# Varying a nanobody against a Sulfolobaceae DUF302 protein

The target is a DUF302 domain-containing protein from Sulfolobaceae.

Target sequence: MFNVKECKLGFNECVKTLIERIKSSGAEVFAIIDHSENARKVGLSLEPTIVIYFGNPSVGTLLMLHNRHVAYELPLRFLVWSENNVVKIGYRKPSEVGEEYDIRNKELLDKMDKFVEGLLSNL

Starting nanobody, numbered sequentially along the chain: QVQLVESGGGLVQPGRSLRLSCAASGYDDDIDFAAWYRQAPGKQRELVASIYVDLFTNYADSVKGRFTISRDNGKNTVYLQMNSLKPEDTAVYYCNVDFGKYWGQGTQVTVSS

Predicted structure:
Amino acid sequence: MFNVKECKLGFNECVKTLIERIKSSGAEVFAIIDHSENARKVGLSLEPTIVIYFGNPSVGTLLMLHNRHVAYELPLRFLVWSENNVVKIGYRKPSEVGEEYDIRNKELLDKMDKFVEGLLSNL
Amino acid sequence: QVQLVESGGGLVQPGRSLRLSCAASGYDDDIDFAAWYRQAPGKQRELVASIYVDLFTNYADSVKGRFTISRDNGKNTVYLQMNSLKPEDTAVYYCNVDFGKYWGQGTQVTVSS
């Protein structure tokens, strides 16, 4: 299931805040894919749309040791986009992803849910 | 109303240890994200250490191997164990909870001969 939350900040500030929170938590930003910039490069217009790829290799490896196929869903992602001047953040809960891959470490998945949703607190 | 109160600062000689505590009152949930920042005179506040949901710890390069962050959710308290203190660790240390939402008033740490 895909979850959506409104961000009360402007687009650039929302992205900057998320990146800062990810880094201060001790997680890593692995990549940022800017879909609107990619669209501009081919002469198309898209309202601001980016994907932030983030996580921690130690945690991701624990999931993959249980079921290697979950690597297809990692690292974790935030989709951030602007839609009619409303900034939104999309994500999947790690526990929902883990359930699809029959990962039974409920304690770890609950902590990962807290990690992801805590990054969105008061946005 | 959430309040953070730091304690455990003081004047110590180089090479000694201190343990800082940050007690959170009025905080109804477990403390998931907590951090220690420090600010020396004339410098910007910098991250020293953070802990998040028992999955991640992070340390500034200048304190790795010497400082340890921990928390006790039964007491709503965050700790910073500071070993092998150096004069350059002199600063006001601030506790932060919830990614900058709540800040303490700070506790002074002075490392001097």
């Amino acid at each position: 299931m895909f979850n959506v939350k409104e961000c009360k900040l402007g687009f650039n500030e929302c992205v900057k805040t998320l990146i800062e929170r990810i880094k201060s938590s001790g997680a890593e930003v692995f990549a940022i894919i800017d879909h609107s910039e990619n669209a501009r490069k081919v002469g198309l217009s898209l309202e601001p749309t980016i994907v932030i790829y983030f996580g921690n290799p130690s945690v991701g490896t624990l999931l993959m040791l249980h079921n290697r196929h979950v690597a297809y869903e990692l690292p974790l992602r935030f989709l951030v986009w602007s839609e009619n001047n409303v900034v939104k953040i999309g994500y999947r809960k790690p526990s929902e992803v883990g359930e699809e891959y029959d990962i039974r470490n409920k304690e770890l998945l609950d902590k990962m849910d807290k990690f992801v949703e805590g990054l969105l607190s008061n946005l | 109303q959430v309040q953070l109160v730091e304690s455990g600062g003081g004047l110590v000689q180089p090479g000694r240890s201190l343990r800082l505590s940050c007690a959170a009152s009025g905080y109804d949930d477990d403390i998931d994200f907590a951090a220690w920042y420090r600010q020396a005179p004339g410098k910007q506040r910098e991250l020293v250490a953070s802990i998040y949901v028992d999955l991640f710890t992070n340390y500034a390069d200048s304190v790795k191997g010497r400082f340890t962050i921990s928390r006790d959710n039964g007491k709503n308290t965050v700790y910073l164990q500071m070993n092998s203190l150096k004069p350059e660790d002199t600063a006001v240390y601030y506790c932060n909870v919830d990614f900058g939402k709540y800040w303490g008033q700070g506790t002074q740490v002075t490392v001097s001969s």

All structures and effects on binding described here were computed rather than measured.

## CDR2 and the neighbouring loops

The first variant was D32A/L55Y. In the binder, Asp32 of CDR1 formed a salt bridge with the target's Lys114, and Leu55 of CDR2 rested against target Val59, Lys111 and Met112. The variant was predicted to bind far more weakly than the starting design, and no reliable pose emerged. Losing the charge pair or crowding the leucine's site with a ring could each explain this.

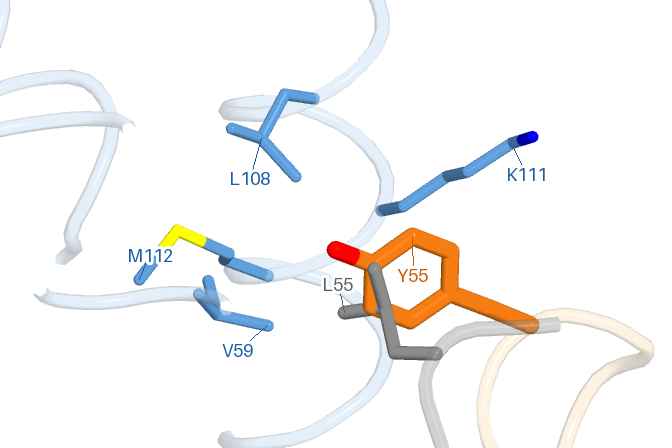
L55Y beside target Val59, Leu108, Lys111 and Met112, with the old side chain gray, the new one orange and target residues blue, as throughout. Throughout, dashed lines are the polar contacts of just the one model drawn; the text goes by what most predictions agree on, which may be fewer bonds.

Y52R/F56R replaced two CDR2 aromatics. Tyr52 lay against target Ser25, Phe115 and Leu119 and hydrogen-bonded to the backbone of Lys114, Phe115 and Leu119, while Phe56 touched target Gly26, Asn56, Val59 and Phe115. Predicted affinity decreased sharply, and the binder could not be placed with confidence. Two positive charges probably suited this largely nonpolar surface poorly.

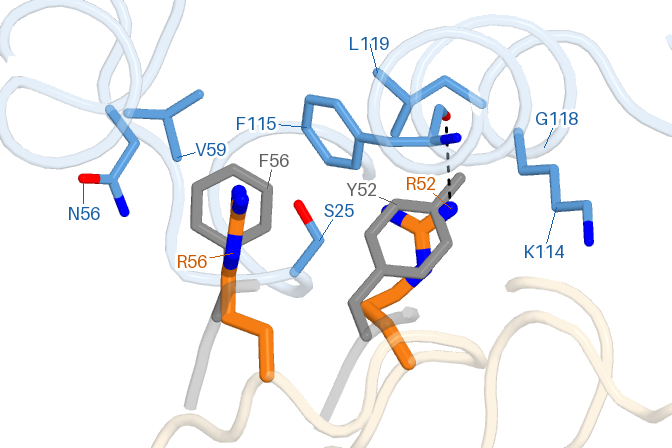
Y52R/F56R near target Ser25, Val59, Phe115 and Leu119.

Next came S50I/L55I/F99Y. Ser50 hydrogen-bonded to the backbone of target Ser24, Leu55 met the patch around target Val59, and Phe99 of CDR3 covered target Arg21, Ser25 and Leu119. The modelled interface deteriorated greatly, leaving no dependable pose. Isoleucine cannot supply the serine's side-chain hydrogen bond, though the altered branching at 55 or the added hydroxyl at 99 may also have mattered.

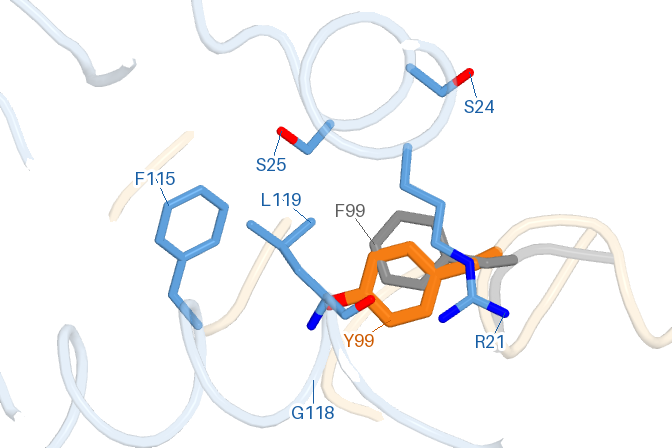
F99Y near target Arg21, Ser25 and Leu119.

F56Q/F99M exchanged the ring beside target Val59 and Phe115, and the ring beside target Arg21 and Leu119, for flexible chains. It was predicted to bind worse, with an uncertain pose, so the starting design remained the running best. Flexible side chains may cover these surfaces less well than flat, rigid rings.

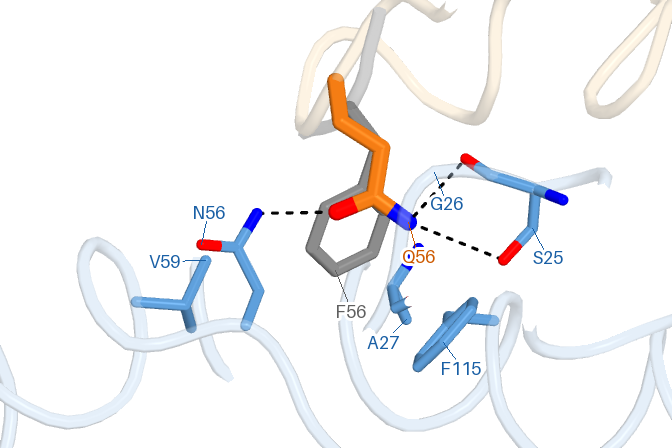
F56Q near target Gly26, Asn56, Val59 and Phe115.

## The rim around target Gly26 and Asn122

In T57N/N58F/K101R, binder Thr57 had no consistent partner, Asn58 touched target Gly26, and Lys101 touched target Asn122. Predicted affinity increased greatly, and this variant became the running best. Asn57 grazed target Ser25 and Gly26, Phe58 brushed target Lys23, Ser24 and Gly26, and Arg101 kept the Asn122 contact. A ring may usefully cover the backbone at Gly26, which has no side chain in the way, but such light contacts hardly explain the gain, and no single replacement can be credited.

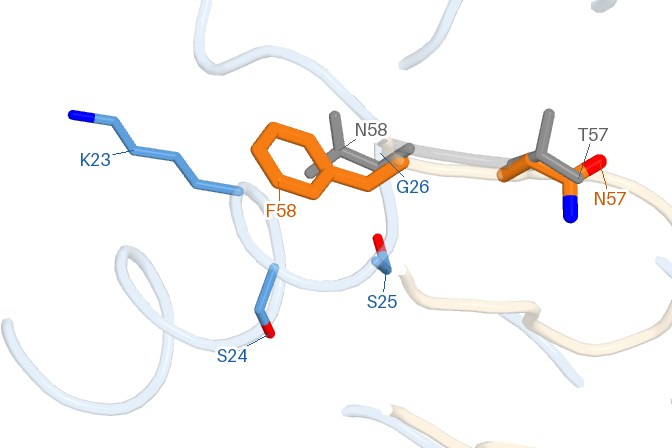
T57N and N58F beside target Lys23, Ser24, Ser25 and Gly26.

## The helix bearing target Phe115

Y52L/V53A made two binder residues smaller. Tyr52 had supplied backbone hydrogen bonds and nonpolar contact around target Phe115 and Leu119, and Val53 had leaned on target Lys114 and Phe115. The variant was predicted to bind more tightly, and both replacements were carried forward.

Leu52 lacked the hydrogen bonds but nestled against target Ser25, Phe115, Gly118 and Leu119, while Ala53 retained the valine's partners. Binder Leu55 now reached target Phe115 and Phe56 reached target Ala27, although Phe99 lost target Ser25 and Arg101 loosened from target Asn122. The smaller pair may have let CDR2 settle more closely against the helix.

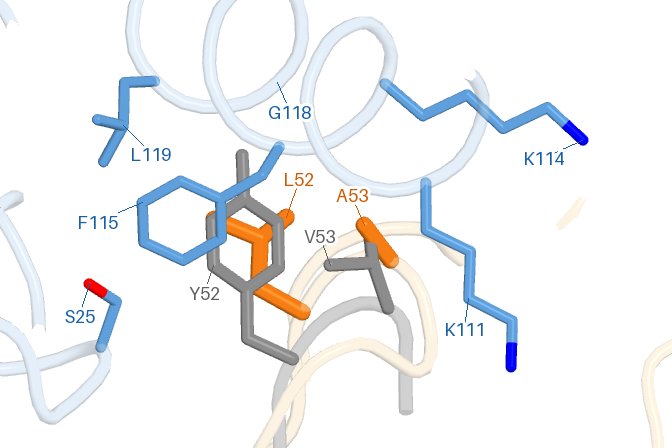
Y52L/V53A against target Lys114, Phe115, Gly118 and Leu119.

## The surface around target Ser24 and Val59

F33K/F99Y altered Phe33, which only skimmed target Ser24 and Ser25, and Phe99, which lay against target Arg21 and Leu119. The pair was predicted to bind much worse than the running best and yielded no trustworthy pose. Both replacements added polarity, and the lysine may have brought a positive charge too near target Arg21.

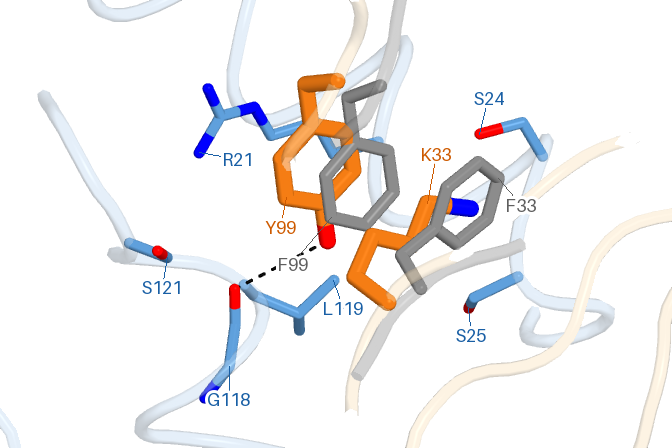
F33K/F99Y near target Arg21, Ser24, Ser25 and Leu119.

S50K/F58Y changed the serine bonded to the backbone of target Ser24 and the ring now resting on target Gly26. Predicted affinity decreased steeply, with no well-defined complex. A long lysine probably could not reproduce the serine's short-range bond, though the tyrosine may have contributed too.

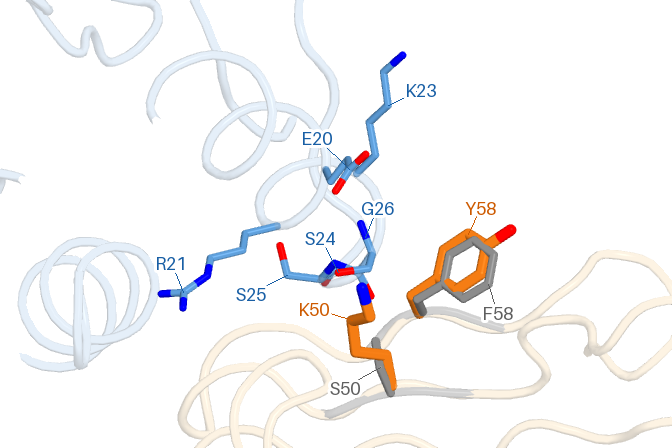
S50K/F58Y, laid onto the earlier design's pose, near target Lys23, Ser24 and Gly26.

L55Q/F58Y paired the same replacement over target Gly26 with a change to Leu55, which sat among target Val59, Met112 and Phe115. The modelled interface deteriorated severely, and the binder's position was unresolved. A polar amide is likely a poor match for those three hydrophobic side chains. Since this variant and the previous one shared Tyr58, its hydroxyl also remained suspect.

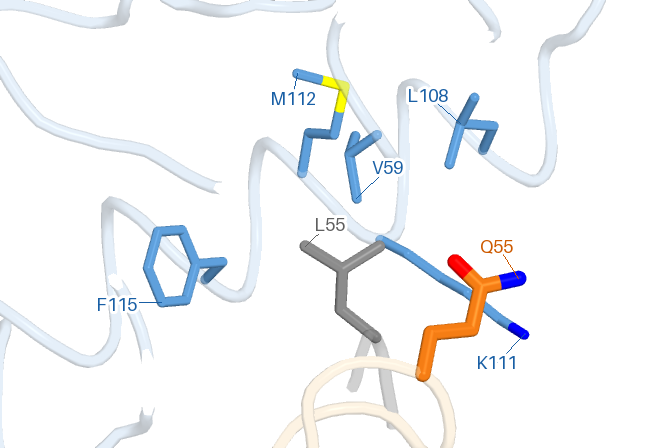
L55Q among target Val59, Leu108, Met112 and Phe115.

## The CDR2 side chains around target Phe115

Three replacements came together in S50Q/L52F/F56H. Ser50 bonded to target Ser24, Leu52 fitted beside target Phe115, Gly118 and Leu119, and Phe56 spanned target Gly26, Ala27, Asn56, Val59 and Phe115. This variant was predicted to bind far more weakly and had no convincing pose. Extra bulk at 50 and 52, or a more polar ring at 56, could have disturbed the fit.

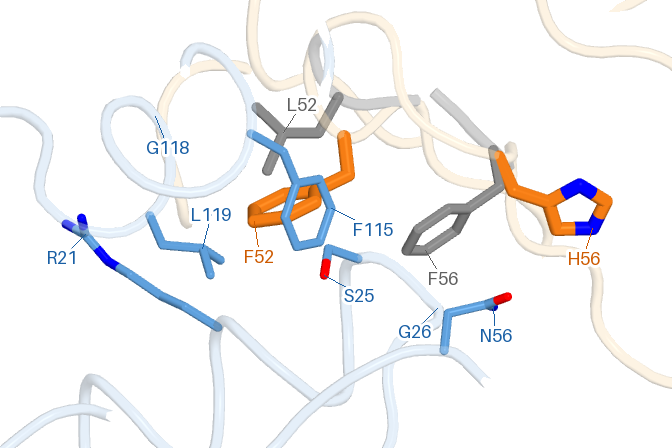
L52F and F56H, laid onto the earlier design's pose, near target Ser25, Gly26, Phe115 and Leu119.

L52I/F56H/D98R changed the same leucine and phenylalanine flanking target Phe115, along with Asp98, which just reached target Asn122. Predicted affinity decreased markedly, and the placement was unreliable. Isoleucine branches closer to the backbone than leucine and may fit differently, but the histidine and the charge reversal were equally plausible causes.

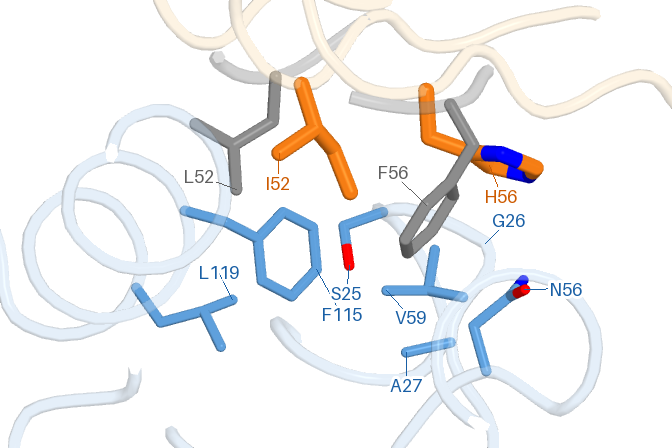
L52I and F56H, laid onto the earlier design's pose, near target Ser25, Val59, Phe115 and Leu119.

In L52F/A53D, the outgoing Leu52 touched target Ser25, Phe115, Gly118 and Leu119, and Ala53 touched target Lys114 and Phe115. The variant was predicted to bind worse. Phe52 met only target Lys114 and Phe115, and Asp53 made just glancing contact with target Lys111 and Lys114.

Binder Asp54 gained a salt bridge to target Lys111, and Phe99 reached target Phe115 and Gly118. However, Leu55 lost target Met112 and Phe115, and Phe56 lost target Ala27. The loop seems to have shifted, giving up nonpolar contact that the new interactions did not make up for.

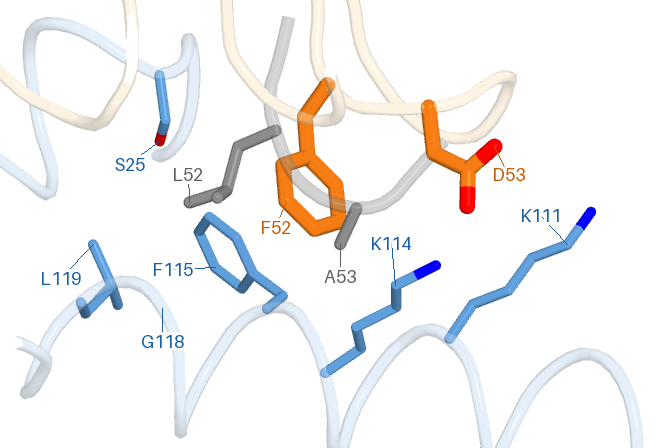
L52F/A53D beside target Lys111, Lys114, Phe115 and Leu119.

S50Y/L52W/R101M replaced the serine at target Ser24, the leucine at target Phe115 and Leu119, and an arginine that only grazed target Asn122. The modelled interface deteriorated drastically, with no credible pose. Two large rings were probably too much for the space between CDR2 and the target.

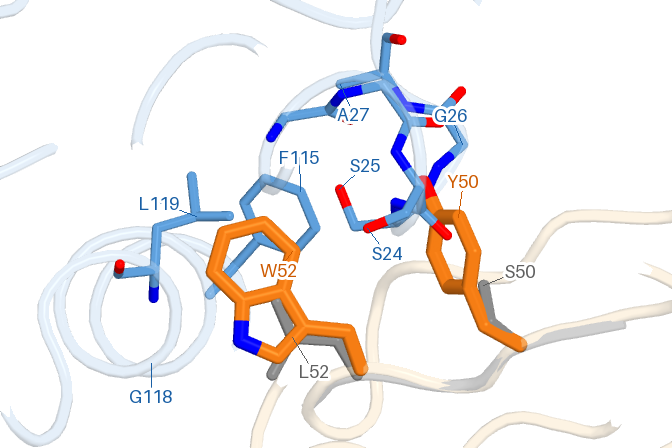
S50Y and L52W, laid onto the earlier design's pose, near target Ser24, Ser25, Phe115 and Leu119.

L52Y/F56Y/F58N restored two starting residues and added a hydroxyl at 56. Leu52 and Phe56 had shared target Phe115, while Phe58 had covered target Gly26. The variant was predicted to bind far worse, and its pose was uncertain. Tyr52 and Asn58 had been compatible with a defined pose at the start, which casts suspicion on Tyr56, although their surroundings had since changed.

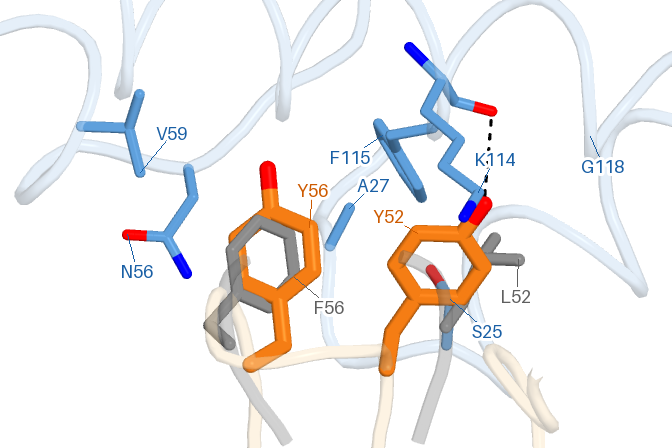
L52Y and F56Y near target Ser25, Asn56, Val59 and Phe115.

L55T/F56Y changed two neighbours that both contacted target Val59 and Phe115, with Leu55 also reaching target Met112. Predicted affinity decreased greatly, and no clear arrangement of the chains emerged. Threonine is shorter than leucine, and both new residues carry hydroxyls, which may be costly to bury in this hydrophobic patch.

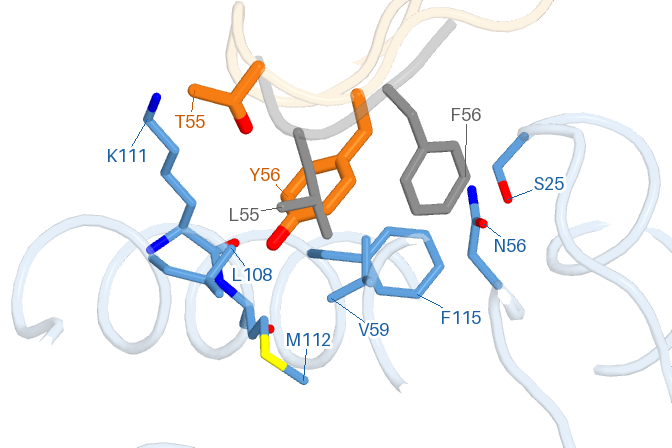
L55T/F56Y near target Val59, Met112 and Phe115.

L52G/F58N removed the side chain lying against target Ser25, Phe115, Gly118 and Leu119, and swapped the ring over target Gly26 for the original amide. It was predicted to bind more weakly. Gly52 kept only faint contact with target Ser25 and Phe115, while Asn58 still met target Gly26.

Binder Phe33 picked up target Phe115 and Gly118, and Asp54 touched target Lys111, but Ala53 lost target Lys114 and Leu55 lost target Val59. The neighbours may have only partly compensated for the missing leucine.

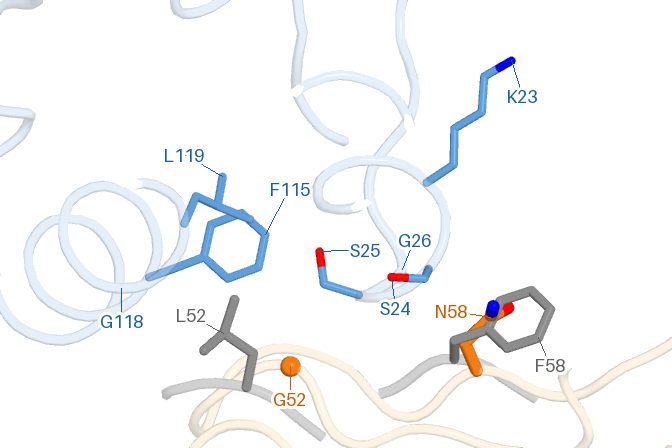
L52G/F58N near target Ser25, Gly26, Phe115 and Leu119.

## The backbone at target Ser24

S50G/L52I took away the hydroxyl bonded to target Ser24 and reshaped the leucine beside target Phe115. This variant was predicted to bind much more weakly, without a reliable pose. Glycine adds no bulk, so crowding alone is unlikely to explain the results at 50. The lost hydrogen bond fits all of them, although Ile52 could also have been responsible here.

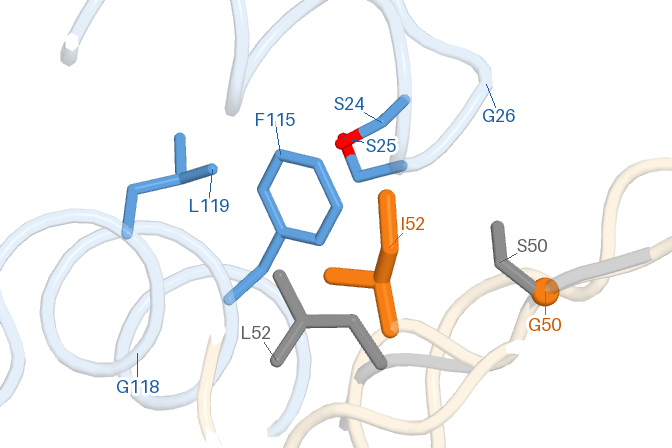
S50G/L52I, laid onto the earlier design's pose, near target Ser24, Ser25, Phe115 and Leu119.

S50D/D98V replaced the same serine at target Ser24 and the aspartate lightly touching target Asn122. The modelled interface deteriorated heavily, and the binder could not be positioned with any certainty. A charged aspartate cannot donate a hydrogen bond as serine does and may be repelled by backbone carbonyls, while valine removed a polar group near Asn122.

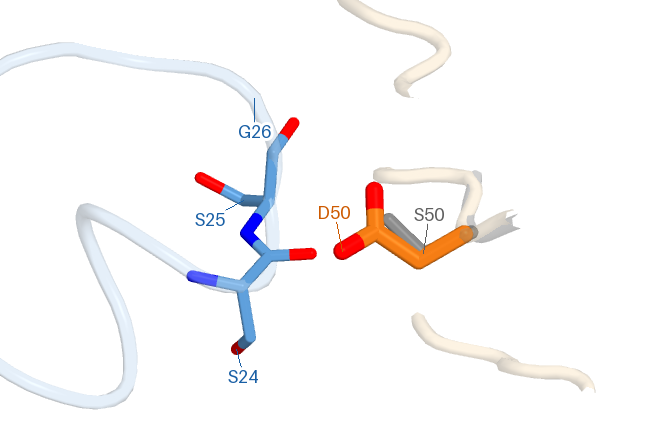
S50D, laid onto the earlier design's pose, beside target Ser24, Ser25 and Gly26.

## CDR1 and CDR3 away from the contact surface

A34M/G100N changed Ala34 in CDR1 and Gly100 in CDR3, neither of which had a consistent contact with the target. Predicted affinity increased, and this variant became the running best. The new side chains also stayed clear of the target, though binder Asp32 gained a contact with target Gly118. The contacts explain little here. Methionine may have filled space within the nanobody, or asparagine may have restrained CDR3.

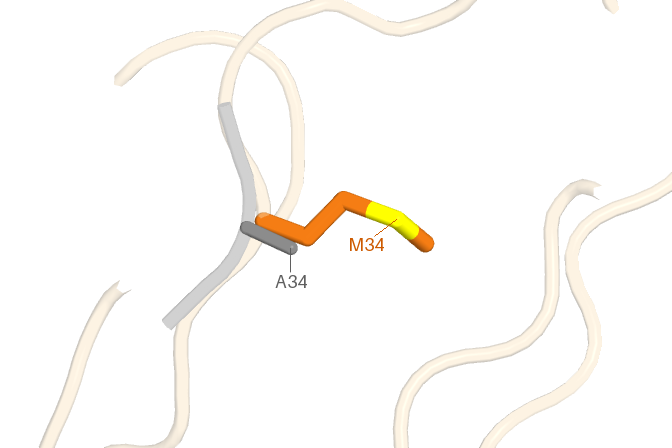
A34M, with no target residue close enough to be drawn.

## The whole interface

The best design overall carried A34M/Y52L/V53A/T57N/N58F/G100N/K101R. It had a confidently modelled interface and was predicted to bind far better than the starting nanobody.

Final sequence: QVQLVESGGGLVQPGRSLRLSCAASGYDDDIDFMAWYRQAPGKQRELVASILADLFNFYADSVKGRFTISRDNGKNTVYLQMNSLKPEDTAVYYCNVDFNRYWGQGTQVTVSS

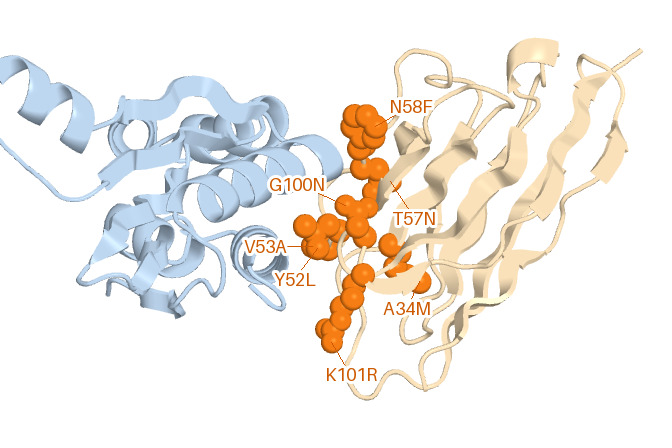
The final complex, with the target pale blue, the binder pale orange and side chains that differ from the start as orange spheres.

The predictions favor a nonpolar CDR2 surface wrapped around target Phe115. On the binder, that means leucine at 52 against target Gly118 and Leu119, a small residue at 53, leucine at 55 against target Val59 and Met112, and phenylalanine at 56 reaching from target Gly26 to Val59. Phenylalanines at 33, 58 and 99 extend the coverage to target Ser24, Gly26, and Arg21 with Leu119, respectively.

The favored polar contacts are few and specific. Binder Ser50 hydrogen-bonds to the backbone of target Ser24, and every variant that replaced it was predicted to bind far worse. In the final model, binder Asp54 also forms a salt bridge and a backbone hydrogen bond with target Lys111, and Asp98 hydrogen-bonds to target Asn122.

The predictions argue against replacing Ser50, adding polarity at 55, 56 or 99, and substituting a bulky ring, isoleucine or glycine for Leu52. Because every variant combined replacements, these preferences rest on recurring patterns rather than isolated tests. The gains came from keeping Ser50, Leu55, Phe56 and Phe99 while adjusting the residues around them, including some that did not touch the target.